A threonine stands out at this site, a polar residue among strand-borne leucine, valine and isoleucine side chains. The target is a TOBE domain-containing protein from Solidesulfovibrio, and the binder is a 73-residue minibinder. All structures and binding outcomes here are computed, and none has been measured.

Target sequence: MPASARNAFFGQVTHVRRGTLLTEVSLRAQGGLSLASVITTESFESLLLSEGAAVTALIKPPEVLVGRENGGLHTSARNNFKGRVTSLRSDGVAVEVMGKLDGGTPMCALITAKSLTSLEIKENDEVSFFFKAVNVILSAS

Starting binder: GIDFSKFSKDDLVIIAQVLYNEVIYQNPEQKRLAEESPIGREIAKVKDFESLSKDELIKYIKFFFAIKRKASQ

Predicted structure:
Amino acid sequence: MPASARNAFFGQVTHVRRGTLLTEVSLRAQGGLSLASVITTESFESLLLSEGAAVTALIKPPEVLVGRENGGLHTSARNNFKGRVTSLRSDGVAVEVMGKLDGGTPMCALITAKSLTSLEIKENDEVSFFFKAVNVILSAS
Amino acid sequence: GIDFSKFSKDDLVIIAQVLYNEVIYQNPEQKRLAEESPIGREIAKVKDFESLSKDELIKYIKFFFAIKRKASQ
Repeated sequence: MPASARNAFFGQVTHVRRGTLLTEVSLRAQGGLSLASVITTESFESLLLSEGAAVTALIKPPEVLVGRENGGLHTSARNNFKGRVTSLRSDGVAVEVMGKLDGGTPMCALITAKSLTSLEIKENDEVSFFFKAVNVILSAS
Repeated sequence: GIDFSKFSKDDLVIIAQVLYNEVIYQNPEQKRLAEESPIGREIAKVKDFESLSKDELIKYIKFFFAIKRKASQ
């Protein structure tokens, strides 16, 4: 799979909170996941989305954070999903953390090797994958 | 137009981050238009919008909206 497609969520728009400049789009995706994205209202209008419409949400692996409940608190991220680490691939500087979210959806984060060591992340560990709504890209499918 | 001085700095940071993602990362034509100017090339190097002053944020936000208007022609 292409790297950009590794974190793709296919679902339907559940709610739209339209502001003057920014619009928050909520969606329900495969595996029962509820995600949020924040885009400009102009961009939202160009997508021609409404509640119930099919939508694809994308998040780049470097924008995905990995955490533990007892390792720190990351409260600003709107999207936060529990999962389990399935594999780790390191080039010595960066580590791809592959996981599976509750409900089966695959997830990929790209973190530093230092972060991996500091968080003591190992295969089969339960972790949280989280990311900000402003970093979620929407596409009309 | 919109008076950005009435927005909190936290709100301006959010607006700037969304615009940056749309203009620089998501739209090749808008990125090209932005990088034709010195201010656009300066913005492309910004790593932390929270470290910018309110005045800098407002300047960049206005620039991004101007690029979006130009690209829609």

Binder helix 1 supplies most of the starting interface. Its V18 sits among target L22, V38, I39, T40 and V134, while its E22 hydrogen-bonds to target S43 and to the backbone and side chain of T40, that threonine. Each mutant is built on the current lead, initially this design, and every swap is in the binder.

The first mutant, L19N, E22N, Y25I and Q26Y, is strongly disfavored by the calculation. Binder L19 and E22 originally meet target T40, and binder Q26 rests on target I137. After the swaps, the model cannot place the binder reliably. Asparagine may be too polar to replace the leucine and too short to replace the glutamate.

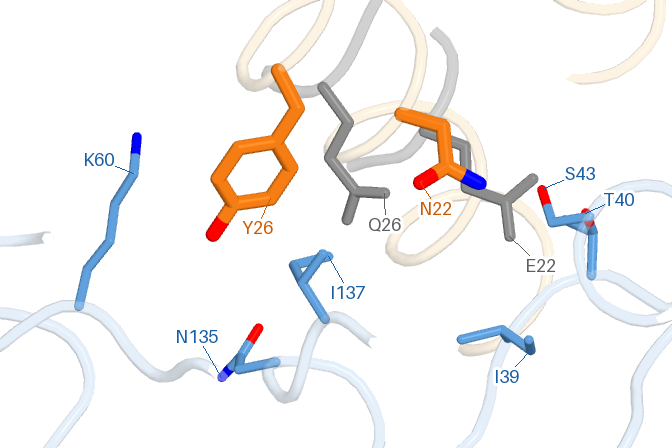
E22N and Q26Y near target T40, S43 and I137, with old side chains gray, new ones orange and target residues blue. Only one of the repeated predictions is pictured each time, with dashes for its possible hydrogen bonds; the text goes by what most predictions agree on, which may be fewer bonds.

With F7W, I15W, E22Y and K68N, predicted binding is greatly reduced. No dependable complex emerges. The tryptophans may crowd target L21 and L22, which binder F7 and I15 cover in the current lead, and tyrosine probably cannot reproduce the glutamate's hydrogen bonds.

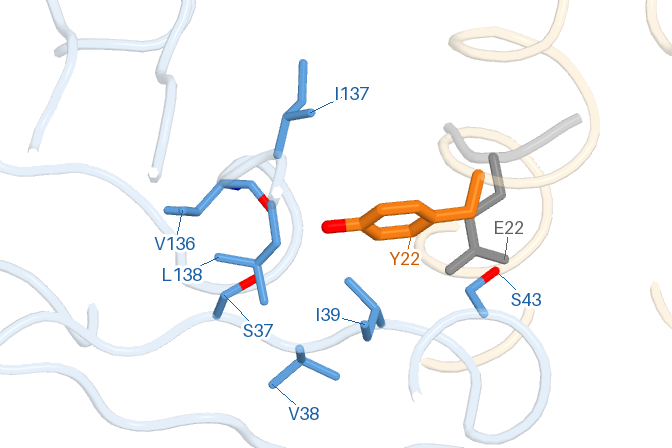
E22Y overlaid on the earlier pose, near target V38, I39 and S43.

Combining F4W, V18Q, E22A and K68L makes the design much less likely to bind, by the model. Its placement is again uncertain. Glutamine brings a polar amide to the valine's hydrophobic seat, and alanine has no side-chain acceptor for target T40 or S43, so either could be costly.

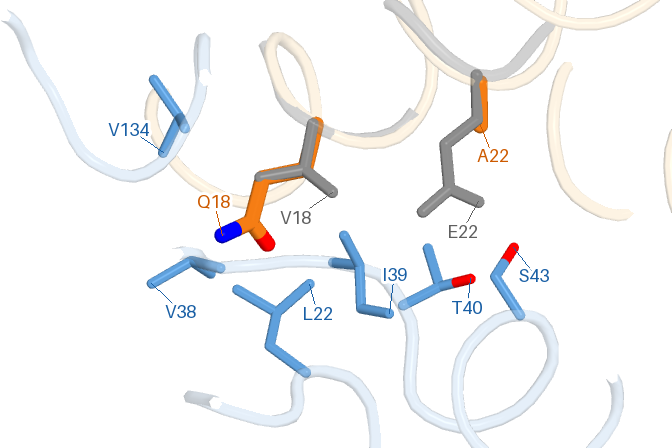
V18Q and E22A overlaid on the earlier pose, with target L22, T40, S43 and V134.

The swaps I15L, Q17H and F65Y are predicted to boost binding. Binder L15 reaches both target L21 and L22, where isoleucine engages only L22, and binder F4, F7 and I14 gain packing in the same area. Binder H17 has no steady partner, and Y65 only grazes the target. Leucine's different branching plausibly fits this greasy patch better, though its effect is not isolated. This mutant becomes the current lead.

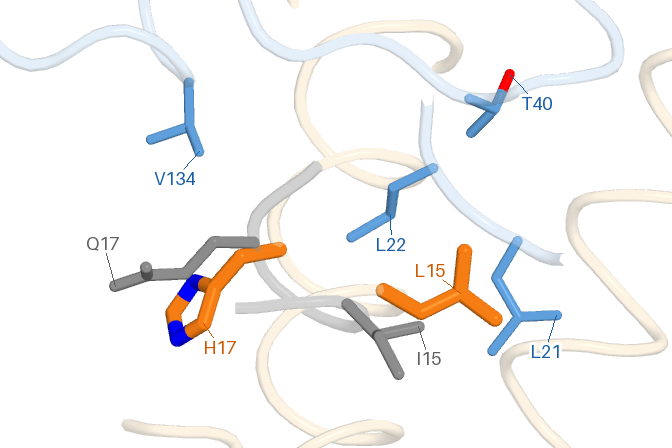
I15L and Q17H beside target L21, L22, T40 and V134.

Adding I24F, I39L and S72A reduces predicted binding. None of these binder positions holds a target contact before or after. Elsewhere, binder H17 picks up target V134 and N135, while binder F4 and F7 lose packing on target L21 and T20, respectively. The effect looks indirect, and the swaps are dropped.

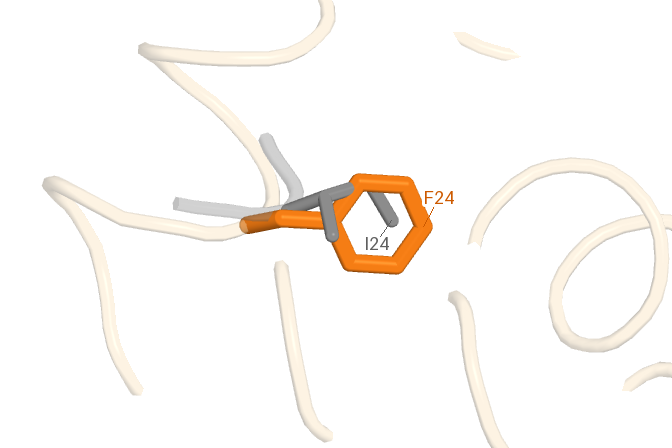
I24F, with no target residue near enough to draw.

The calculation favors F7Y, Y20F, Q26G and S72A. Binder Y7 keeps target L21 but leaves T20, and glycine gives up most of the contact with target I137. Binder F20 and A72 stay off the interface. Meanwhile, binder H17 engages target V134 and N135, and binder V18 regains target V38, although binder N21 loses its bond to N135 and binder F4 and I14 loosen. These mixed changes single out no cause. All four swaps pass into the current lead.

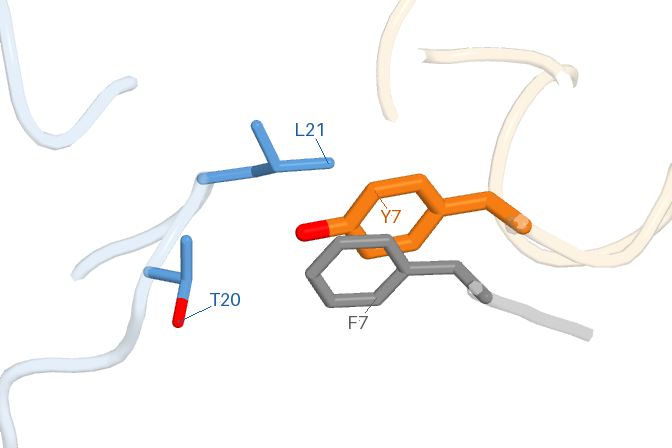
F7Y next to target T20 and L21.

Predicted binding falls sharply with L15I, H17R, G26N and Q30R. Binder I15 still touches both target leucines, and R17 keeps target V134 but lacks histidine's bond to N135. Binder N26 gains a hydrogen bond to target K60 and packing on I137, while binder R30 has no partner. The contacts explain the drop poorly, a reminder that new hydrogen bonds need not improve a design.

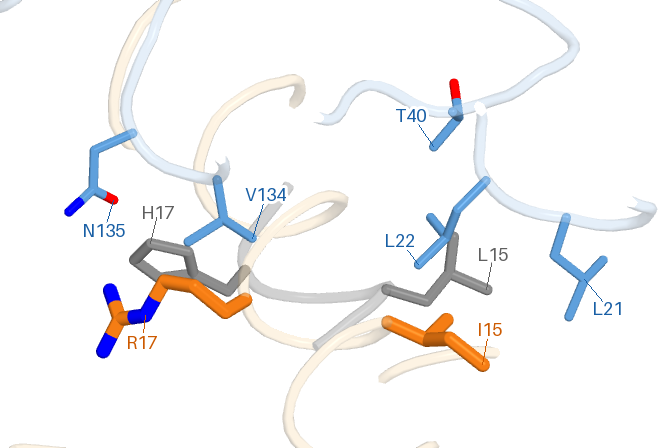
L15I and H17R with target L21, L22, V134 and N135.

The mutant carrying I14V, N21D and E22K is heavily disfavored by the calculation. In the current lead, binder N21 hydrogen-bonds to the backbone of target V134. Aspartate removes that side chain's donor group, and lysine cannot accept hydrogen bonds as binder E22 does. Either change might explain why no convincing binding mode remains.

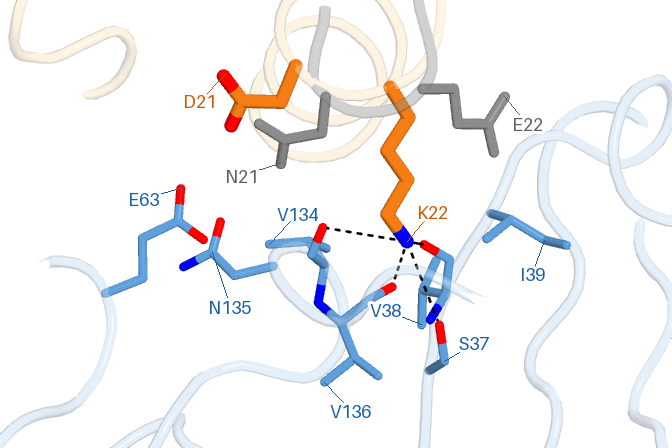
E22K and N21D near target V38, I39, V134 and N135.

Together, L15F, E22D, Y65F and K68F are predicted to diminish binding greatly. The binder adopts another pose, in which its D22 pairs with target K132 and none of the new phenylalanines finds a steady contact. That sacrifices the current lead's links from binder K68 to target E42 and S43, a salt bridge and a hydrogen bond.

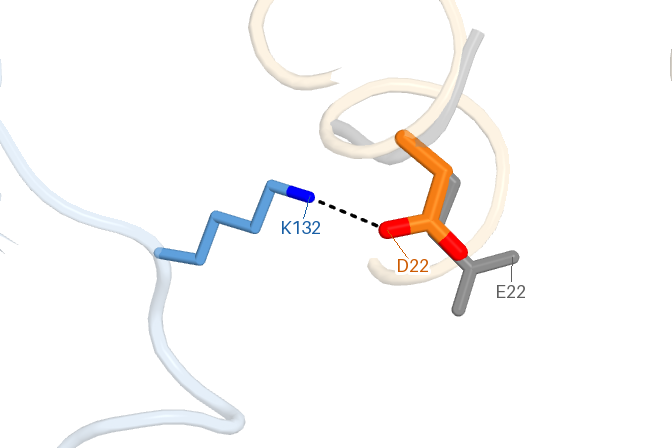
E22D and target K132, with the old binder overlaid on the new pose.

For F4H, G26L and P28N, predicted binding is also much reduced. Binder H4 skims target L21 as phenylalanine does, binder L26 adds packing on target I137, and binder N28 makes no lasting contact. The interface offers little explanation, but replacing glycine and proline could disturb the junction between helices 1 and 2.

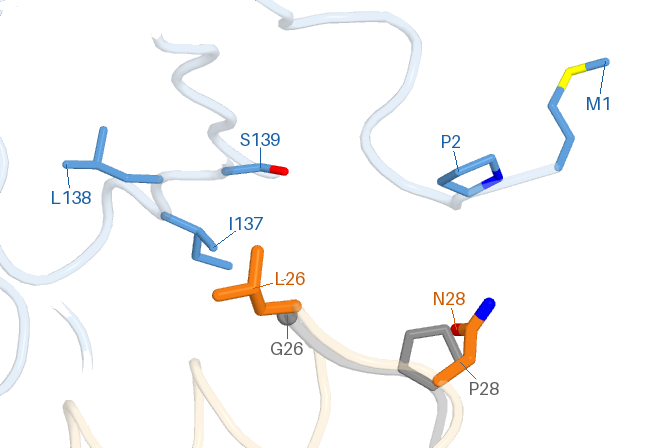
G26L and P28N near target P2, I137 and L138.

By the model, I14L, L15I and Y25H leave the design less likely to bind. Binder L14 now packs against target L22 and V134, binder I15 keeps both target leucines, and binder H25 stays on target K60. Binder N21 trades packing on target I137 for a bond to N135. With so much retained, side-chain shape may be what matters.

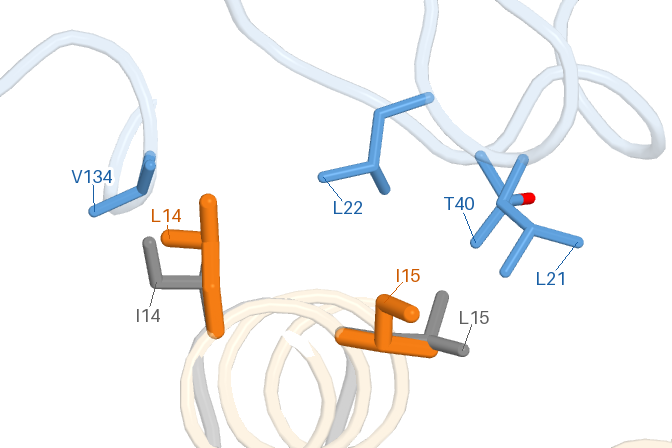
L15I and I14L beside target L21, L22 and V134.

The set I2V, Y25D, P28Y and Y65L sharply reduces predicted binding. Binder D25 forms a salt bridge with target K60, but the shorter binder V2 loses target L21. Binder V18 also leaves target V38, and binder K68 loses its bridge to target E42. The new charge pair apparently cannot offset the other changes.

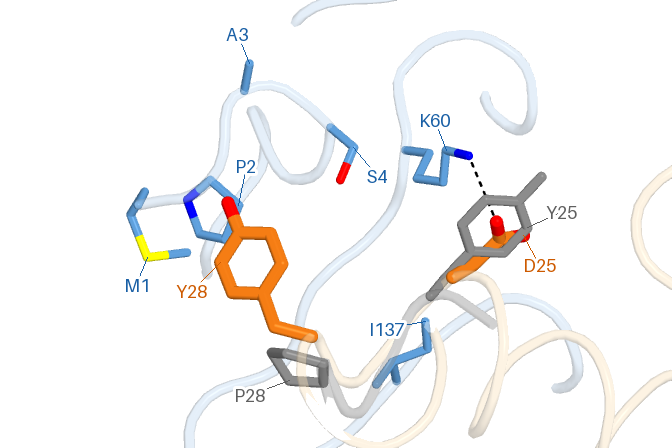
Y25D and P28Y near target P2, K60 and I137.

Swapping in V18T, E22D, Y25I and Y65I is strongly disfavored by the calculation. The model settles on no trustworthy arrangement. Threonine puts a hydroxyl into the valine's nonpolar surroundings, and aspartate keeps glutamate's charge but may fall short of target T40.

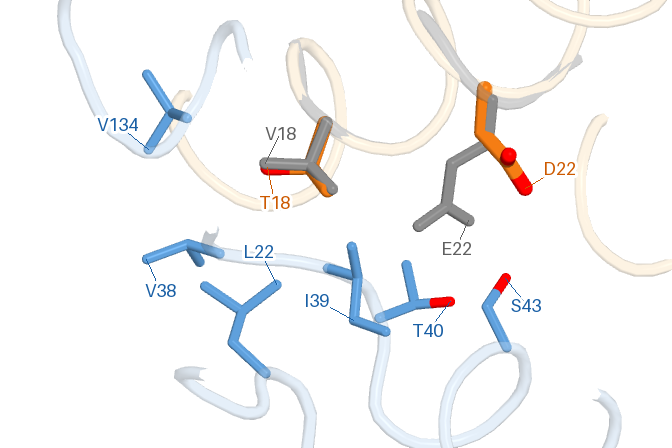
V18T and E22D overlaid on the earlier pose, with target V38, T40, S43 and V134.

F4Q, L19N and Y25F bring a large drop in predicted binding. Binder F25 preserves the contact with target K60, but binder N19 only brushes target T40, and binder Q4 drifts from target L21. Binder V18 loses target V38, while binder K68 gains a bond to T40. Thinner hydrophobic packing is a plausible cause.

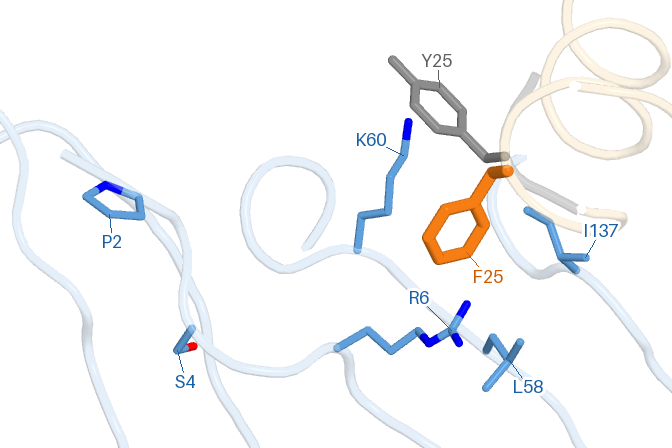
Y25F among target P2, L58, K60 and I137.

With I24F, E29K, L52V and F64M, predicted binding is improved. None of these positions contacts the target steadily in either design, so the contacts do not explain the gain. It may come from the binder's own packing or charge. This mutant becomes the current lead. I24F and S72A have now each appeared in a favored set, which casts suspicion on their earlier companion I39L, though the backgrounds differ.

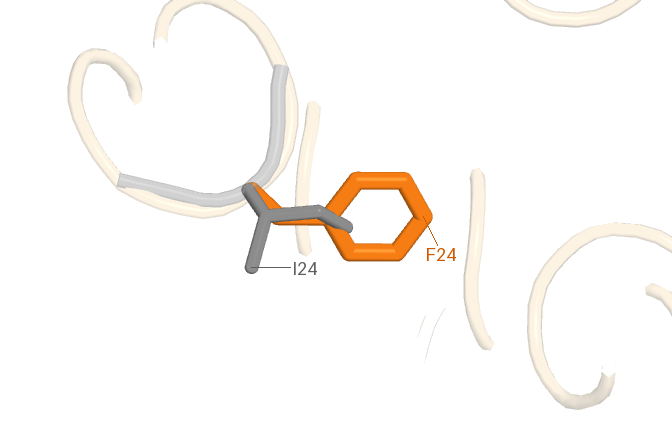
I24F, without any target residue in drawing range.

The model rates Y7M, L15I, H17E and Y25H as far less likely to bind. Binder M7 holds on to target L21, but binder I15 loses it, and binder H25 keeps target K60 without tyrosine's reach to I137. Binder E17 abandons target V134 and N135 for a salt bridge with K132, while binder K68 loses its bridge to target E42. Lost packing again seems to outweigh a new charge pair.

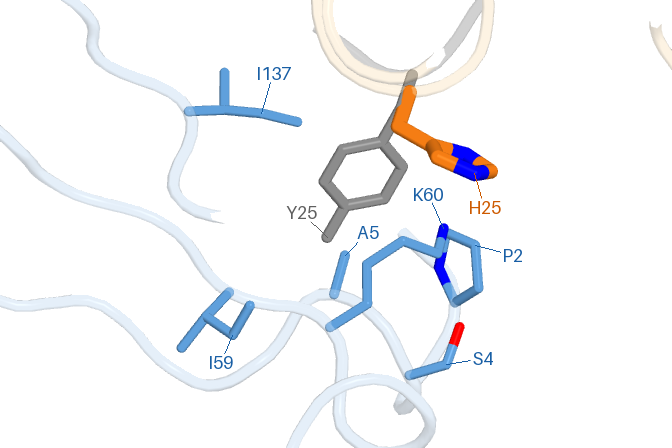
Y25H near target I59, K60 and I137.

Y7N, E22D, Y25F and P28L are predicted to diminish binding severely. Binder N7 scarcely reaches target L21, binder F25 exchanges target I137 for P2, and binder L28 stays off the interface. Binder D22 still bonds to target S43 but loses T40 entirely, which suggests that glutamate's extra methylene supplies necessary reach.

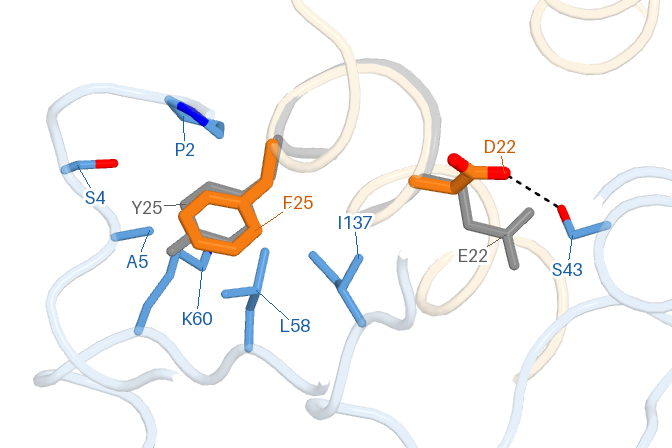
Y25F and E22D with target P2, S43, K60 and I137.

The calculation strongly disfavors L15Q, L19F, E22R and G26P. No reliable pose is found. Glutamine is a polar substitute against the target's leucines, arginine replaces the acceptor facing target T40 with a bulky donor, and proline may distort helix 1.

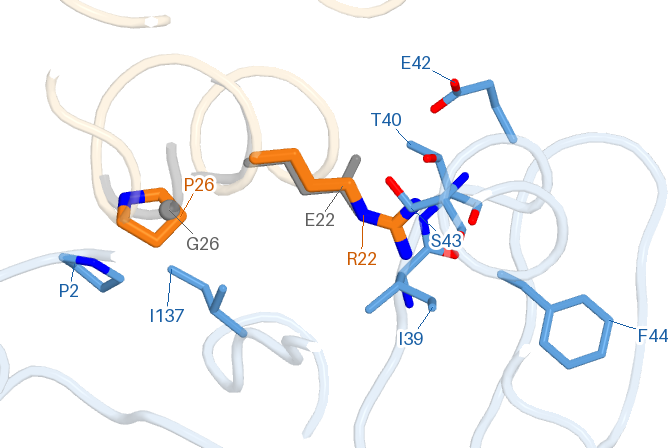
E22R and G26P overlaid on the earlier pose, near target T40, E42, S43 and I137.

The best design overall is therefore the current lead, carrying F7Y, I15L, Q17H, Y20F, I24F, Q26G, E29K, L52V, F64M, F65Y and S72A. Its predicted binding is far better than the starting design's, and its interface is modelled with confidence.

Final binder: GIDFSKYSKDDLVILAHVLFNEVFYGNPKQKRLAEESPIGREIAKVKDFESVSKDELIKYIKFMYAIKRKAAQ

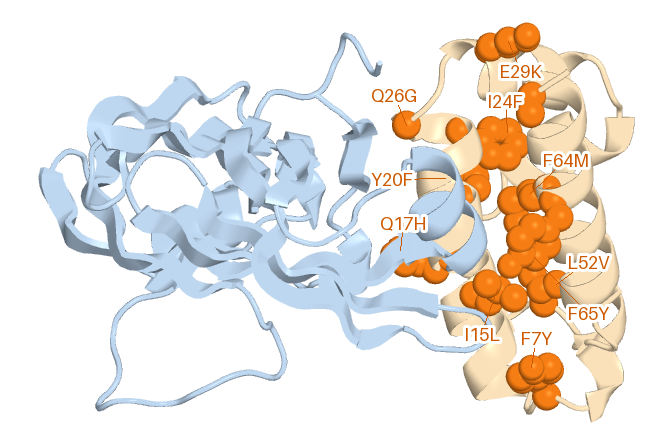
The final complex, with the target pale blue, the binder pale orange and side chains that differ from the start as orange spheres.

Because the swaps always come in groups, the preferences of individual positions are inferences. The predictions most consistently favor glutamate at binder position 22, bonding to target T40 and S43 despite the like charge of nearby E42. Every mutant replacing it fares far worse, even with aspartate. They also favor hydrophobic cover, with binder I2, Y7 and L15 on target L21, binder V18 among target L22, V38, I39 and V134, and binder L19 on target T40.

Around that core, the model prefers binder H17 and N21 as hydrogen-bond partners for target N135 and the V134 backbone, binder Y25 across target K60 and I137, and binder K68 beside target E42 and S43, with glycine at binder position 26. The predictions argue against polar residues at binder positions 18 and 19, against replacing leucine at 15, even with isoleucine, and against giving up established packing for a new salt bridge.